Designing a nanobody against an Acinetobacter HTH domain-containing protein

The target, a DNA-binding helix-turn-helix (HTH) domain-containing protein from Acinetobacter, or possibly one domain of it: MAQKVATPLIQVDPAVFTRFIQENDGAVRGLLLSQLEDILIQGCMAVYGNNQTRIAEALGVNRGTLRTRMKELGYIGL

The starting binder, a 116-residue nanobody: EVQLVESGGGLVQAGGSLRLFCAASGFSILGYGMAWLRQAPGKRREWVALISITGFAQYADSVKDRFTISRDNAKNTVSLQMNSLKPEDTAIYFCARYDSDDRPLWGQGTQVTVSS

Co-folded model of the target and the binder:
Amino acid sequence: MAQKVATPLIQVDPAVFTRFIQENDGAVRGLLLSQLEDILIQGCMAVYGNNQTRIAEALGVNRGTLRTRMKELGYIGL
Amino acid sequence: EVQLVESGGGLVQAGGSLRLFCAASGFSILGYGMAWLRQAPGKRREWVALISITGFAQYADSVKDRFTISRDNAKNTVSLQMNSLKPEDTAIYFCARYDSDDRPLWGQGTQVTVSS
């Protein structure tokens, strides 16, 4: 009996993804990476709490980098 | 060219509701965190609600459970549903776009007046 077929953590609908590429020509990489960063920060907050030092450690980035991205992504106000 | 325009403000009785809208033009909100802020007479501008690019929302304690921020990427709008309004919610409400240079883009604001 098979242990199980491992599935990728991230899966995309091919039709949806094709449309995303077509609709965001010239910006696809930046938009997708920003959505992934948003999901990672959100997930780390759910697991570790609203602790920027701990979140930075979990993500493997320095705290200054994290704060800059959190501002840009809409997690930290001005 | 690039701008945010707020609408939906007005006069409302305490306990009432209003829905504010923010229309973005000249750019797509899809890639940006968005916010609502407010400024009451004689006070500094304060944040009210934040929404991440994937829709994670955060609220100031004073409005938590009464206000709901939403984004509609297809219509390029952000909205703020305000329920159980109080006189202390009286302010000019501003929509803001965050980006990396710490200089948010602001709209001109929409007045909300809550009578007691």
């Amino acid at each position: 009996m098979a242990q199980k077929v491992a599935t990728p953590l991230i899966q995309v609908d091919p039709a949806v993804f094709t449309r995303f590429i077509q609709e965001n020509d010239g910006a696809v990489r930046g938009l997708l990476l920003s959505q992934l960063e948003d999901i990672l920060i959100q997930g780390c907050m759910a697991v570790y709490g609203n602790n920027q030092t701990r979140i930075a450690e979990a993500l493997g980035v320095n705290r200054g980098t994290l704060r800059t991205r959190m501002k840009e992504l809409g997690y930290i106000g001005l | 060219e690039v701008q945010l325009v707020e609408s939906g403000g007005g006069l409302v009785q305490a306990g009432g509701s209003l829905r504010l809208f923010c229309a973005a033009s000249g750019f797509s909100i899809l890639g940006y965190g968005m916010a609502w802020l407010r400024q009451a007479p004689g006070k500094r501008r304060e944040w009210v609600a934040l929404i991440s690019i994937t829709g994670f929302a955060q609220y100031a304690d004073s409005v938590k459970d009464r206000f709901t921020i939403s984004r509609d990427n297809a219509k390029n709008t952000v909205s703020l549903q305000m329920n159980s309004l109080k006189p202390e919610d009286t302010a000019i409400y501003f929509c803001a776009r965050y980006d990396s240079d710490d200089r948010p883009l602001w709209g001109q604001g929409t007045q909300v007046t809550v009578s007691s």

The site covers two helical stretches of the target, roughly G30 to M45 and T68 to L73, plus its tail, G74 to L78. At the start, the binder's CDR1 meets target L31 and E72, CDR2 gathers around D38 and Y75, and CDR3 lies against K71, E72 and the end of the tail. Numbering is sequential along each chain and follows no antibody scheme. All structures and binding outcomes here are computed, not measured. Each candidate is made from the best design so far, the current lead, and compared with it.

Change: S to T at position 52, in CDR2. Predicted effect on the binder's hold on the target: looser. The serine hydrogen-bonds to target D38 and rests against Y75. Threonine keeps the hydroxyl and adds a methyl group, which may be awkward to fit here, but the model cannot place this candidate reliably enough to say. The starting design remains the lead.

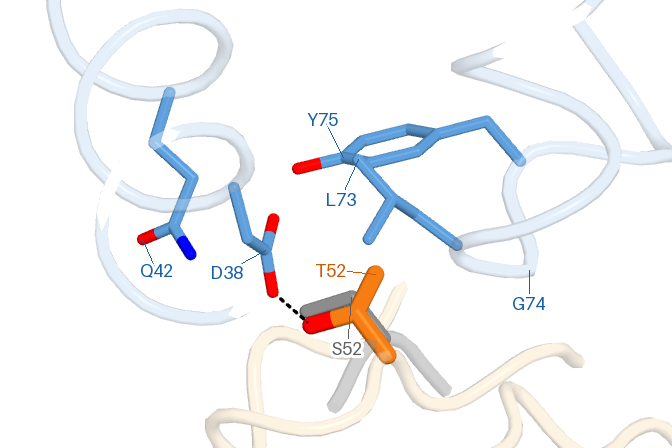
S to T at position 52 near target D38 and Y75, with the old side chain gray, the new one orange and target residues blue. The close-ups each come from a single predicted structure, whose polar contacts are dashed; a bond that most other predictions lack is treated as absent in the text.

Per the model, binding after G to W at position 31 moves upward. This CDR1 glycine only grazes target L31, whereas tryptophan lies across target A27, G30 and L31. Alanine and glycine leave room for a broad ring, so the gain probably comes from burying more nonpolar surface. Binder T54 loses its hydrogen bond to target Q42, and binder Y98 its contact with target K71, but W31 is carried forward.

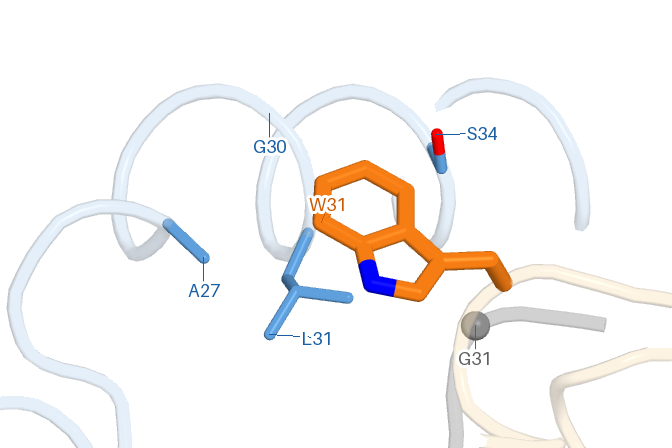
G to W at position 31, with target A27, G30, L31 and S34.

Once Q at position 58 becomes R, the binder is expected to grip far more loosely than the current lead. This CDR2 glutamine hydrogen-bonds to the backbone of target Y75. A longer, charged arginine may not fit beside the tail, though there is no dependable structure to check.

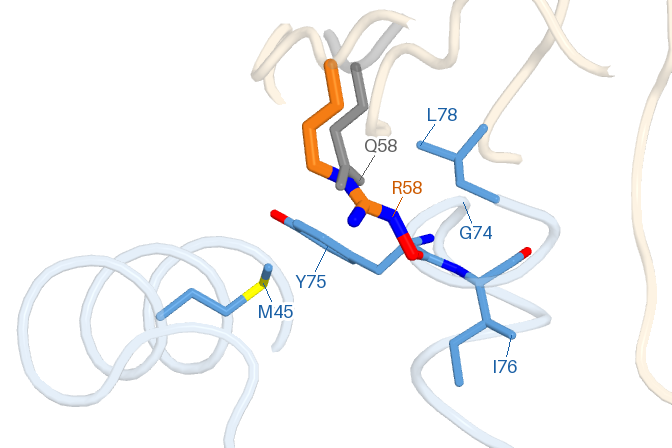
Q to R at position 58, with target M45, Y75 and L78.

Changes: L to N at position 30 and D to G at position 102. Predicted effect on the hold: looser. In the lead, binder L30 makes a hydrophobic contact with target L31, and binder D102, in CDR3, forms a salt bridge with target K71. The candidate gives up both side chains and its placement is uncertain, so this result alone cannot assign the blame.

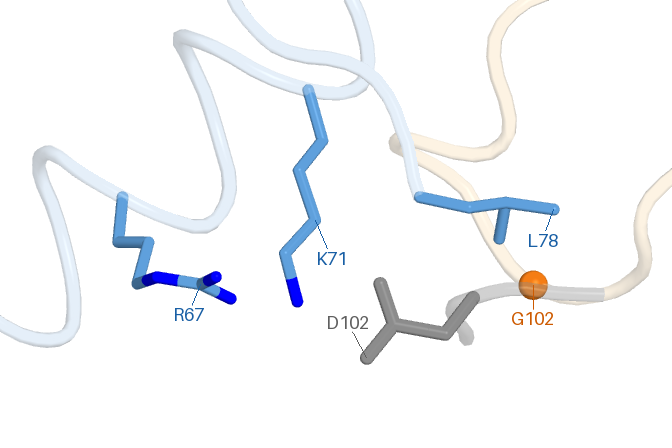
D to G at position 102, laid onto the earlier design's pose, with target R67, K71 and L78.

With D to G at position 102 alone, modelled binding moves sharply upward. The salt bridge goes, and glycine hardly reaches target K71. Meanwhile binder L37 and A96 gain contact with target L78, and binder W47 with target G77. Binder Q58 loses its bond to the target's Y75 backbone, and binder S100 eases off target E72. A smaller, more flexible residue plausibly lets the tail settle against the body of the nanobody. G102 joins the lead, and the comparison points to N30 as the liability in the previous pair.

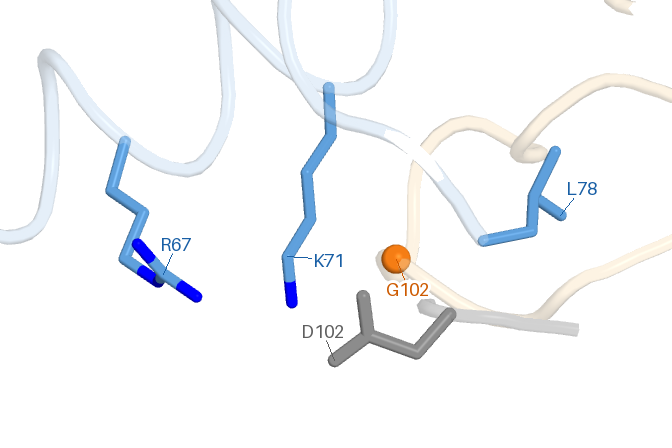
D to G at position 102, with target R67, K71 and L78.

After G to Y at position 33 and S to D at position 52, the binder is predicted to grip far more loosely. Binder G33 lies close enough to target E72 for a backbone-to-backbone hydrogen bond, and tyrosine could crowd that approach. Aspartate at 52 would put a negative charge beside target D38, where serine offers a hydrogen bond. Either could be responsible, and no reliable complex emerges.

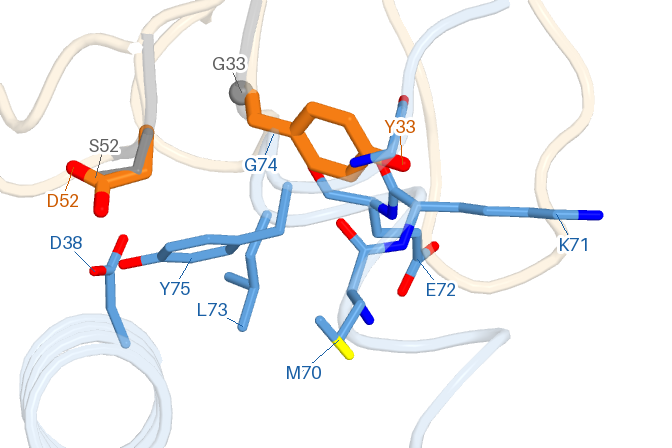
G to Y at position 33 and S to D at position 52, laid onto the earlier pose, with target D38, E72 and Y75.

Change: T to K at position 54, in CDR2. Computed effect on the hold: much looser. Threonine sits against target Q35 and D38, bonding to D38 through both backbone and hydroxyl. Lysine might seem a natural partner for an aspartate, but the model finds no convincing arrangement for it. A short, well-placed hydroxyl probably matters more here than opposite charge.

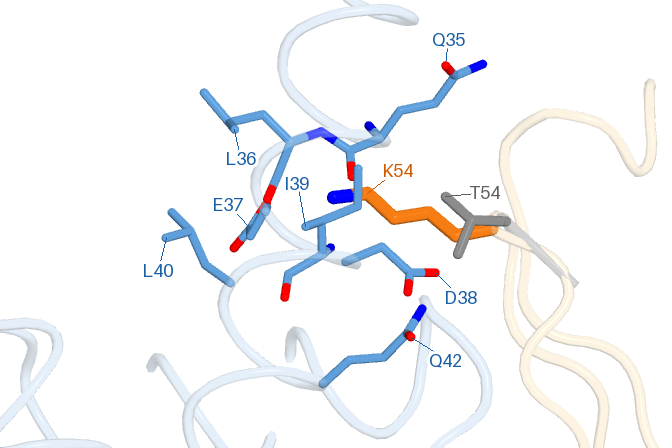
T to K at position 54, laid onto the earlier pose, with target Q35, D38 and Q42.

Per the model, binding after M to I at position 34 and L to S at position 50 moves upward. Binder position 34, in CDR1, has no consistent target contact with either residue. In CDR2, L50 leans on target Y75, I76 and G77, while S50 hydrogen-bonds to the backbone of G74 and I76. Binder W47 gains a bond to that I76 backbone, binder A35 meets target I76, and binder Y32 meets target E72. In exchange, binder L37 and A96 leave target L78, and binder Y98 loses a bond to the target's G77 backbone. Serine seems to suit the tail's exposed peptide groups, but its effect is not separated from that of I34. Both changes are kept.

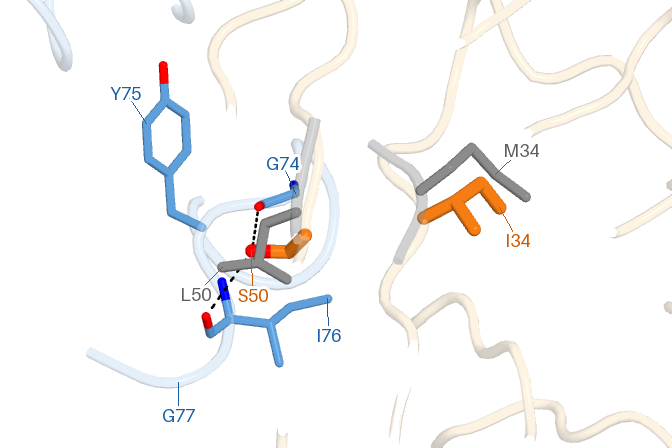
L to S at position 50 and M to I at position 34, with target G74 through G77.

Once D at position 101 becomes R, the predicted grip is about as tight as the current lead's. Either side chain at this CDR3 position only brushes target T68, which may be why reversing the charge matters so little. The lead keeps D101.

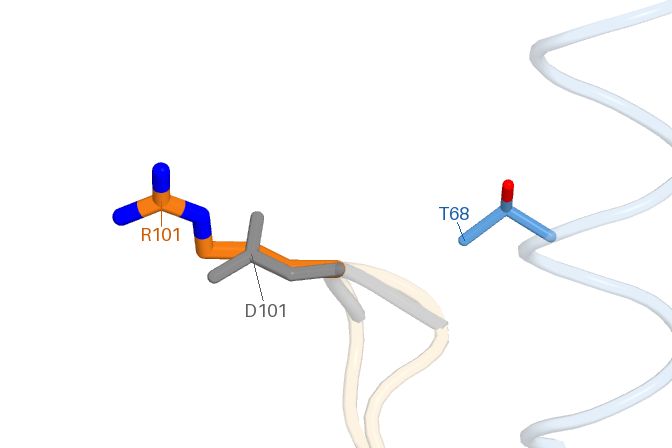
D to R at position 101, with target T68.

Change: S to F at position 100. Predicted effect on the hold: far looser. This CDR3 serine makes only glancing contact with target T68 and E72, so lost contacts do not explain the drop. The ring might crowd the helix or reshape the loop, but the modelled complex is too uncertain to tell.

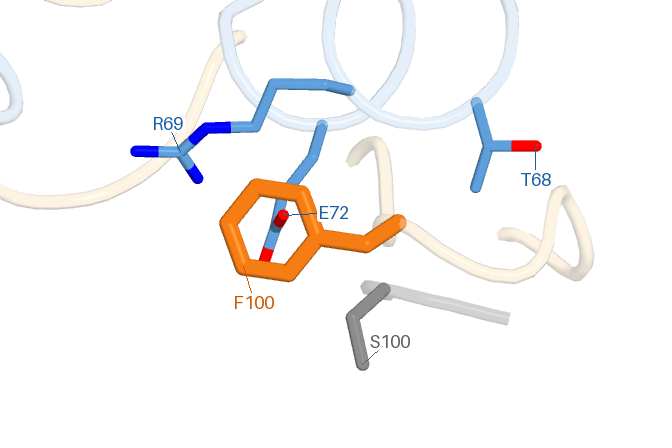
S to F at position 100, laid onto the earlier pose, with target T68, R69 and E72.

Modelled binding after Y to E at position 98 moves steeply downward. This CDR3 tyrosine lies against target K71 and I76. Glutamate still touches K71, without a salt bridge, and meets L78 instead of I76. Binder A35 and W47 also lose hold of target I76, suggesting that the ring helps seat this hydrophobic part of the tail.

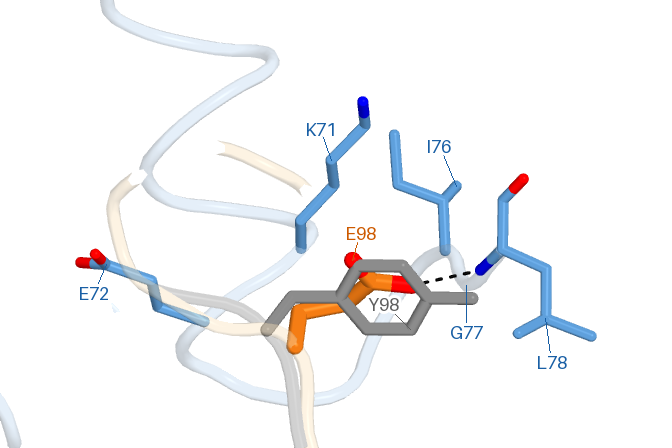
Y to E at position 98, with target K71, I76 and L78.

With D to Y at position 101, the binder is expected to grip about as tightly as the lead. Tyrosine, like aspartate, just skims target T68. Binder W47 and S50 lose their interactions with target I76, and the contacts do not explain why that costs so little. The change is not kept.

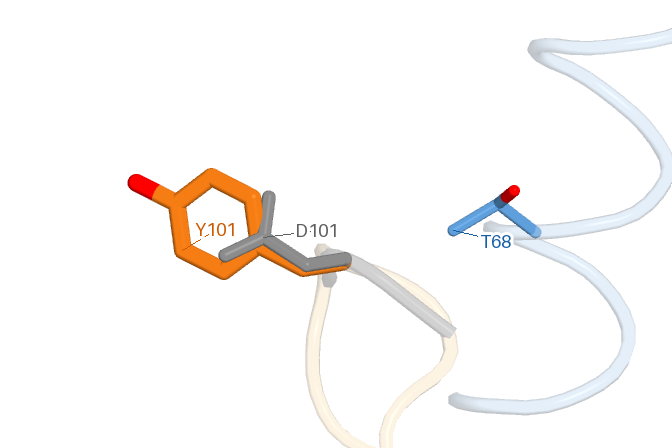
D to Y at position 101, with target T68.

Changes: S to K at position 52 and G to A at position 102. Computed effect on the hold: far looser. Lysine removes the hydroxyl that bonds to target D38 and needs much more room beside Y75. Binder G102 now scarcely touches target T68, though alanine could restrict the loop. There is no trustworthy structure, and the two effects cannot be separated.

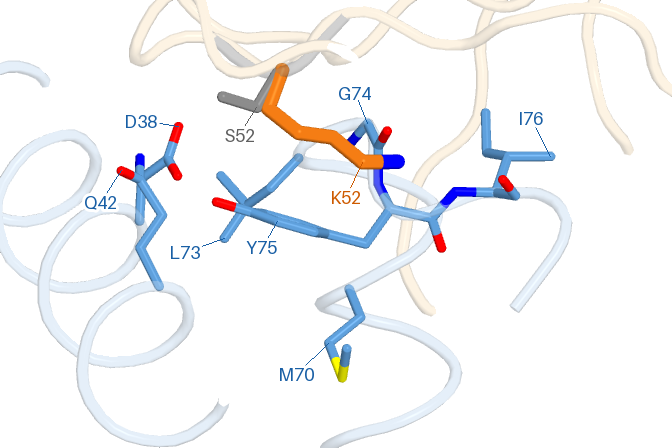
S to K at position 52, laid onto the earlier pose, with target D38, L73 and Y75.

Per the model, S to T at position 52, made on the current lead, moves binding neither up nor down. Threonine preserves the bond to target D38 and the contact with Y75, and also presses against D38, L73 and G74. The same change is unfavorable in the starting design, so tolerance for the methyl group apparently depends on the rest of the binder. S52 stays.

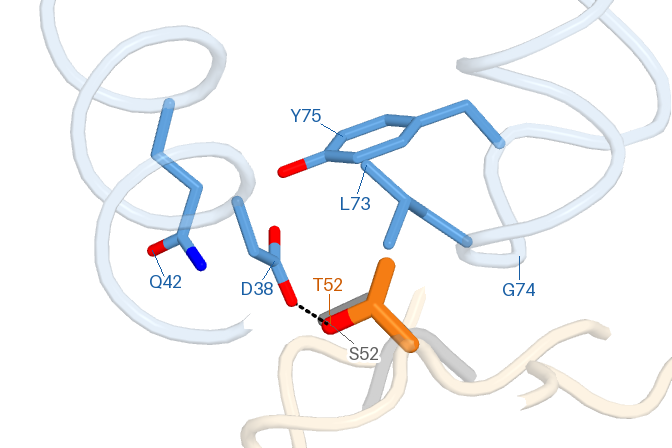
S to T at position 52, with target D38, L73, G74 and Y75.

Once Y at position 98 becomes F, the predicted grip is about the same. Phenylalanine covers target K71 and I76 just as tyrosine does. Taken with the glutamate result, this suggests that the ring matters and the hydroxyl is dispensable. The lead retains Y98.

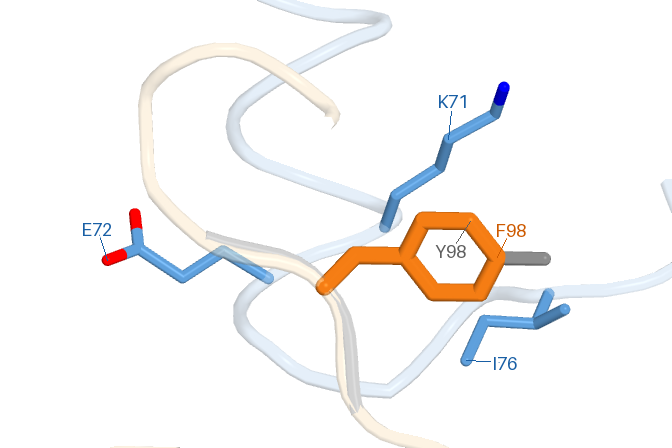
Y to F at position 98, with target K71, E72 and I76.

Change: T to Q at position 54. Predicted effect on the hold: looser. Glutamine keeps the packing against target Q35 and D38 and the backbone bond to D38, but lacks the side-chain bonds that threonine makes to D38 and Q42 in this lead. Binder F56 shifts from target Y75 to D38, binder L30 leaves target L31, and binder I53 leaves target Q35. As with lysine, a longer side chain seems a poor substitute for the hydroxyl.

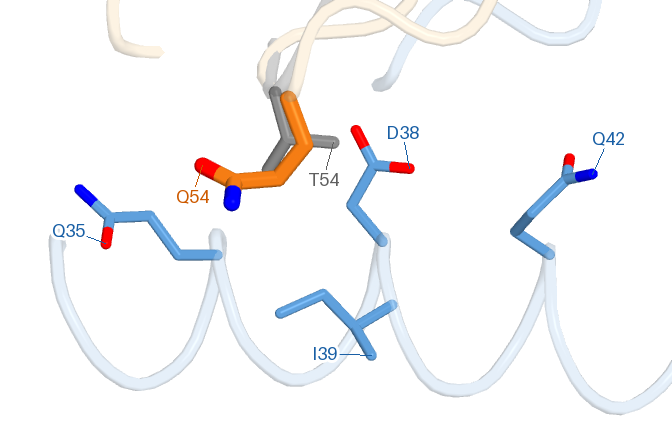
T to Q at position 54, with target Q35, D38 and Q42.

Computed binding after G to R at position 33 moves far downward. Arginine could in principle pair with target E72, but the model cannot settle on a complex. As may happen with tyrosine, its bulk likely blocks the backbone bond that glycine makes to E72.

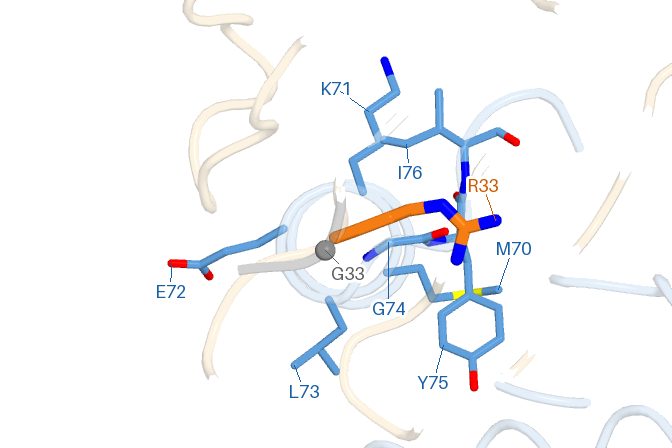
G to R at position 33, laid onto the earlier pose, with target K71, E72 and L73.

After S to F at position 52 and Q to L at position 58, the binder is expected to grip far more loosely. Phenylalanine is bulky and cannot replace serine's bond to target D38. Binder Q58 now rests on target L78, a contact leucine might tolerate. That makes position 52 the likelier cause, but neither change is tested alone and the candidate has no reliable placement.

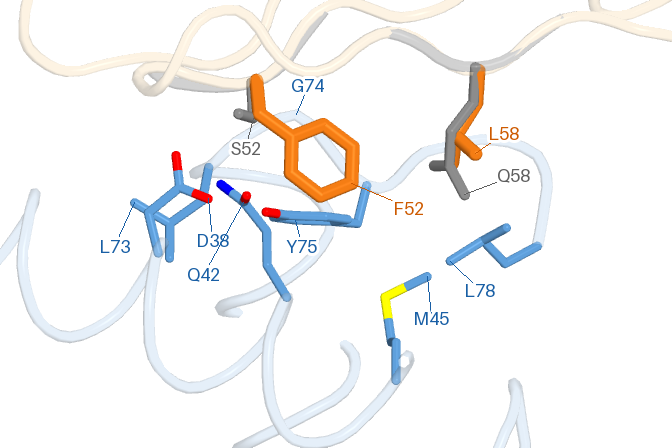
S to F at position 52 and Q to L at position 58, laid onto the earlier pose, with target D38, Y75 and L78.

The best design overall carries G to W at position 31, M to I at position 34, L to S at position 50 and D to G at position 102. It is predicted to bind far better than the start, and its interface is modelled with confidence.

Its sequence: EVQLVESGGGLVQAGGSLRLFCAASGFSILWYGIAWLRQAPGKRREWVASISITGFAQYADSVKDRFTISRDNAKNTVSLQMNSLKPEDTAIYFCARYDSDGRPLWGQGTQVTVSS

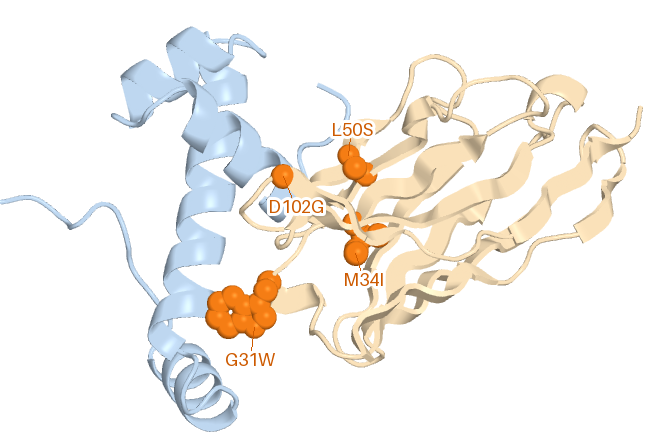
The whole final complex, with the target pale blue, the binder pale orange and the side chains that differ from the start as orange spheres.

Against this target, the predictions favor small hydroxyl side chains around target D38: serine at binder position 52 (or threonine, depending on background) and threonine at 54. Beside them, binder I53 and F56 supply packing, and I53 adds backbone bonds to target D38 and L73. The nonpolar patch around target L31 suits leucine at binder position 30 and tryptophan at 31, while glycine at binder position 33 allows a close backbone approach to target E72.

Along the target's tail, the predictions favor an aromatic ring at binder position 98, packing from binder A35, and hydrogen bonds to the tail's backbone from binder W47 and S50, the latter tested only together with I34. They also prefer glycine at binder position 102 to a salt-bridging aspartate, while position 101 tolerates both replacements tried. They argue against bulky residues at binder positions 33, 52 and 100, long side chains at 54, arginine at 58, glutamate at 98 and probably asparagine at 30.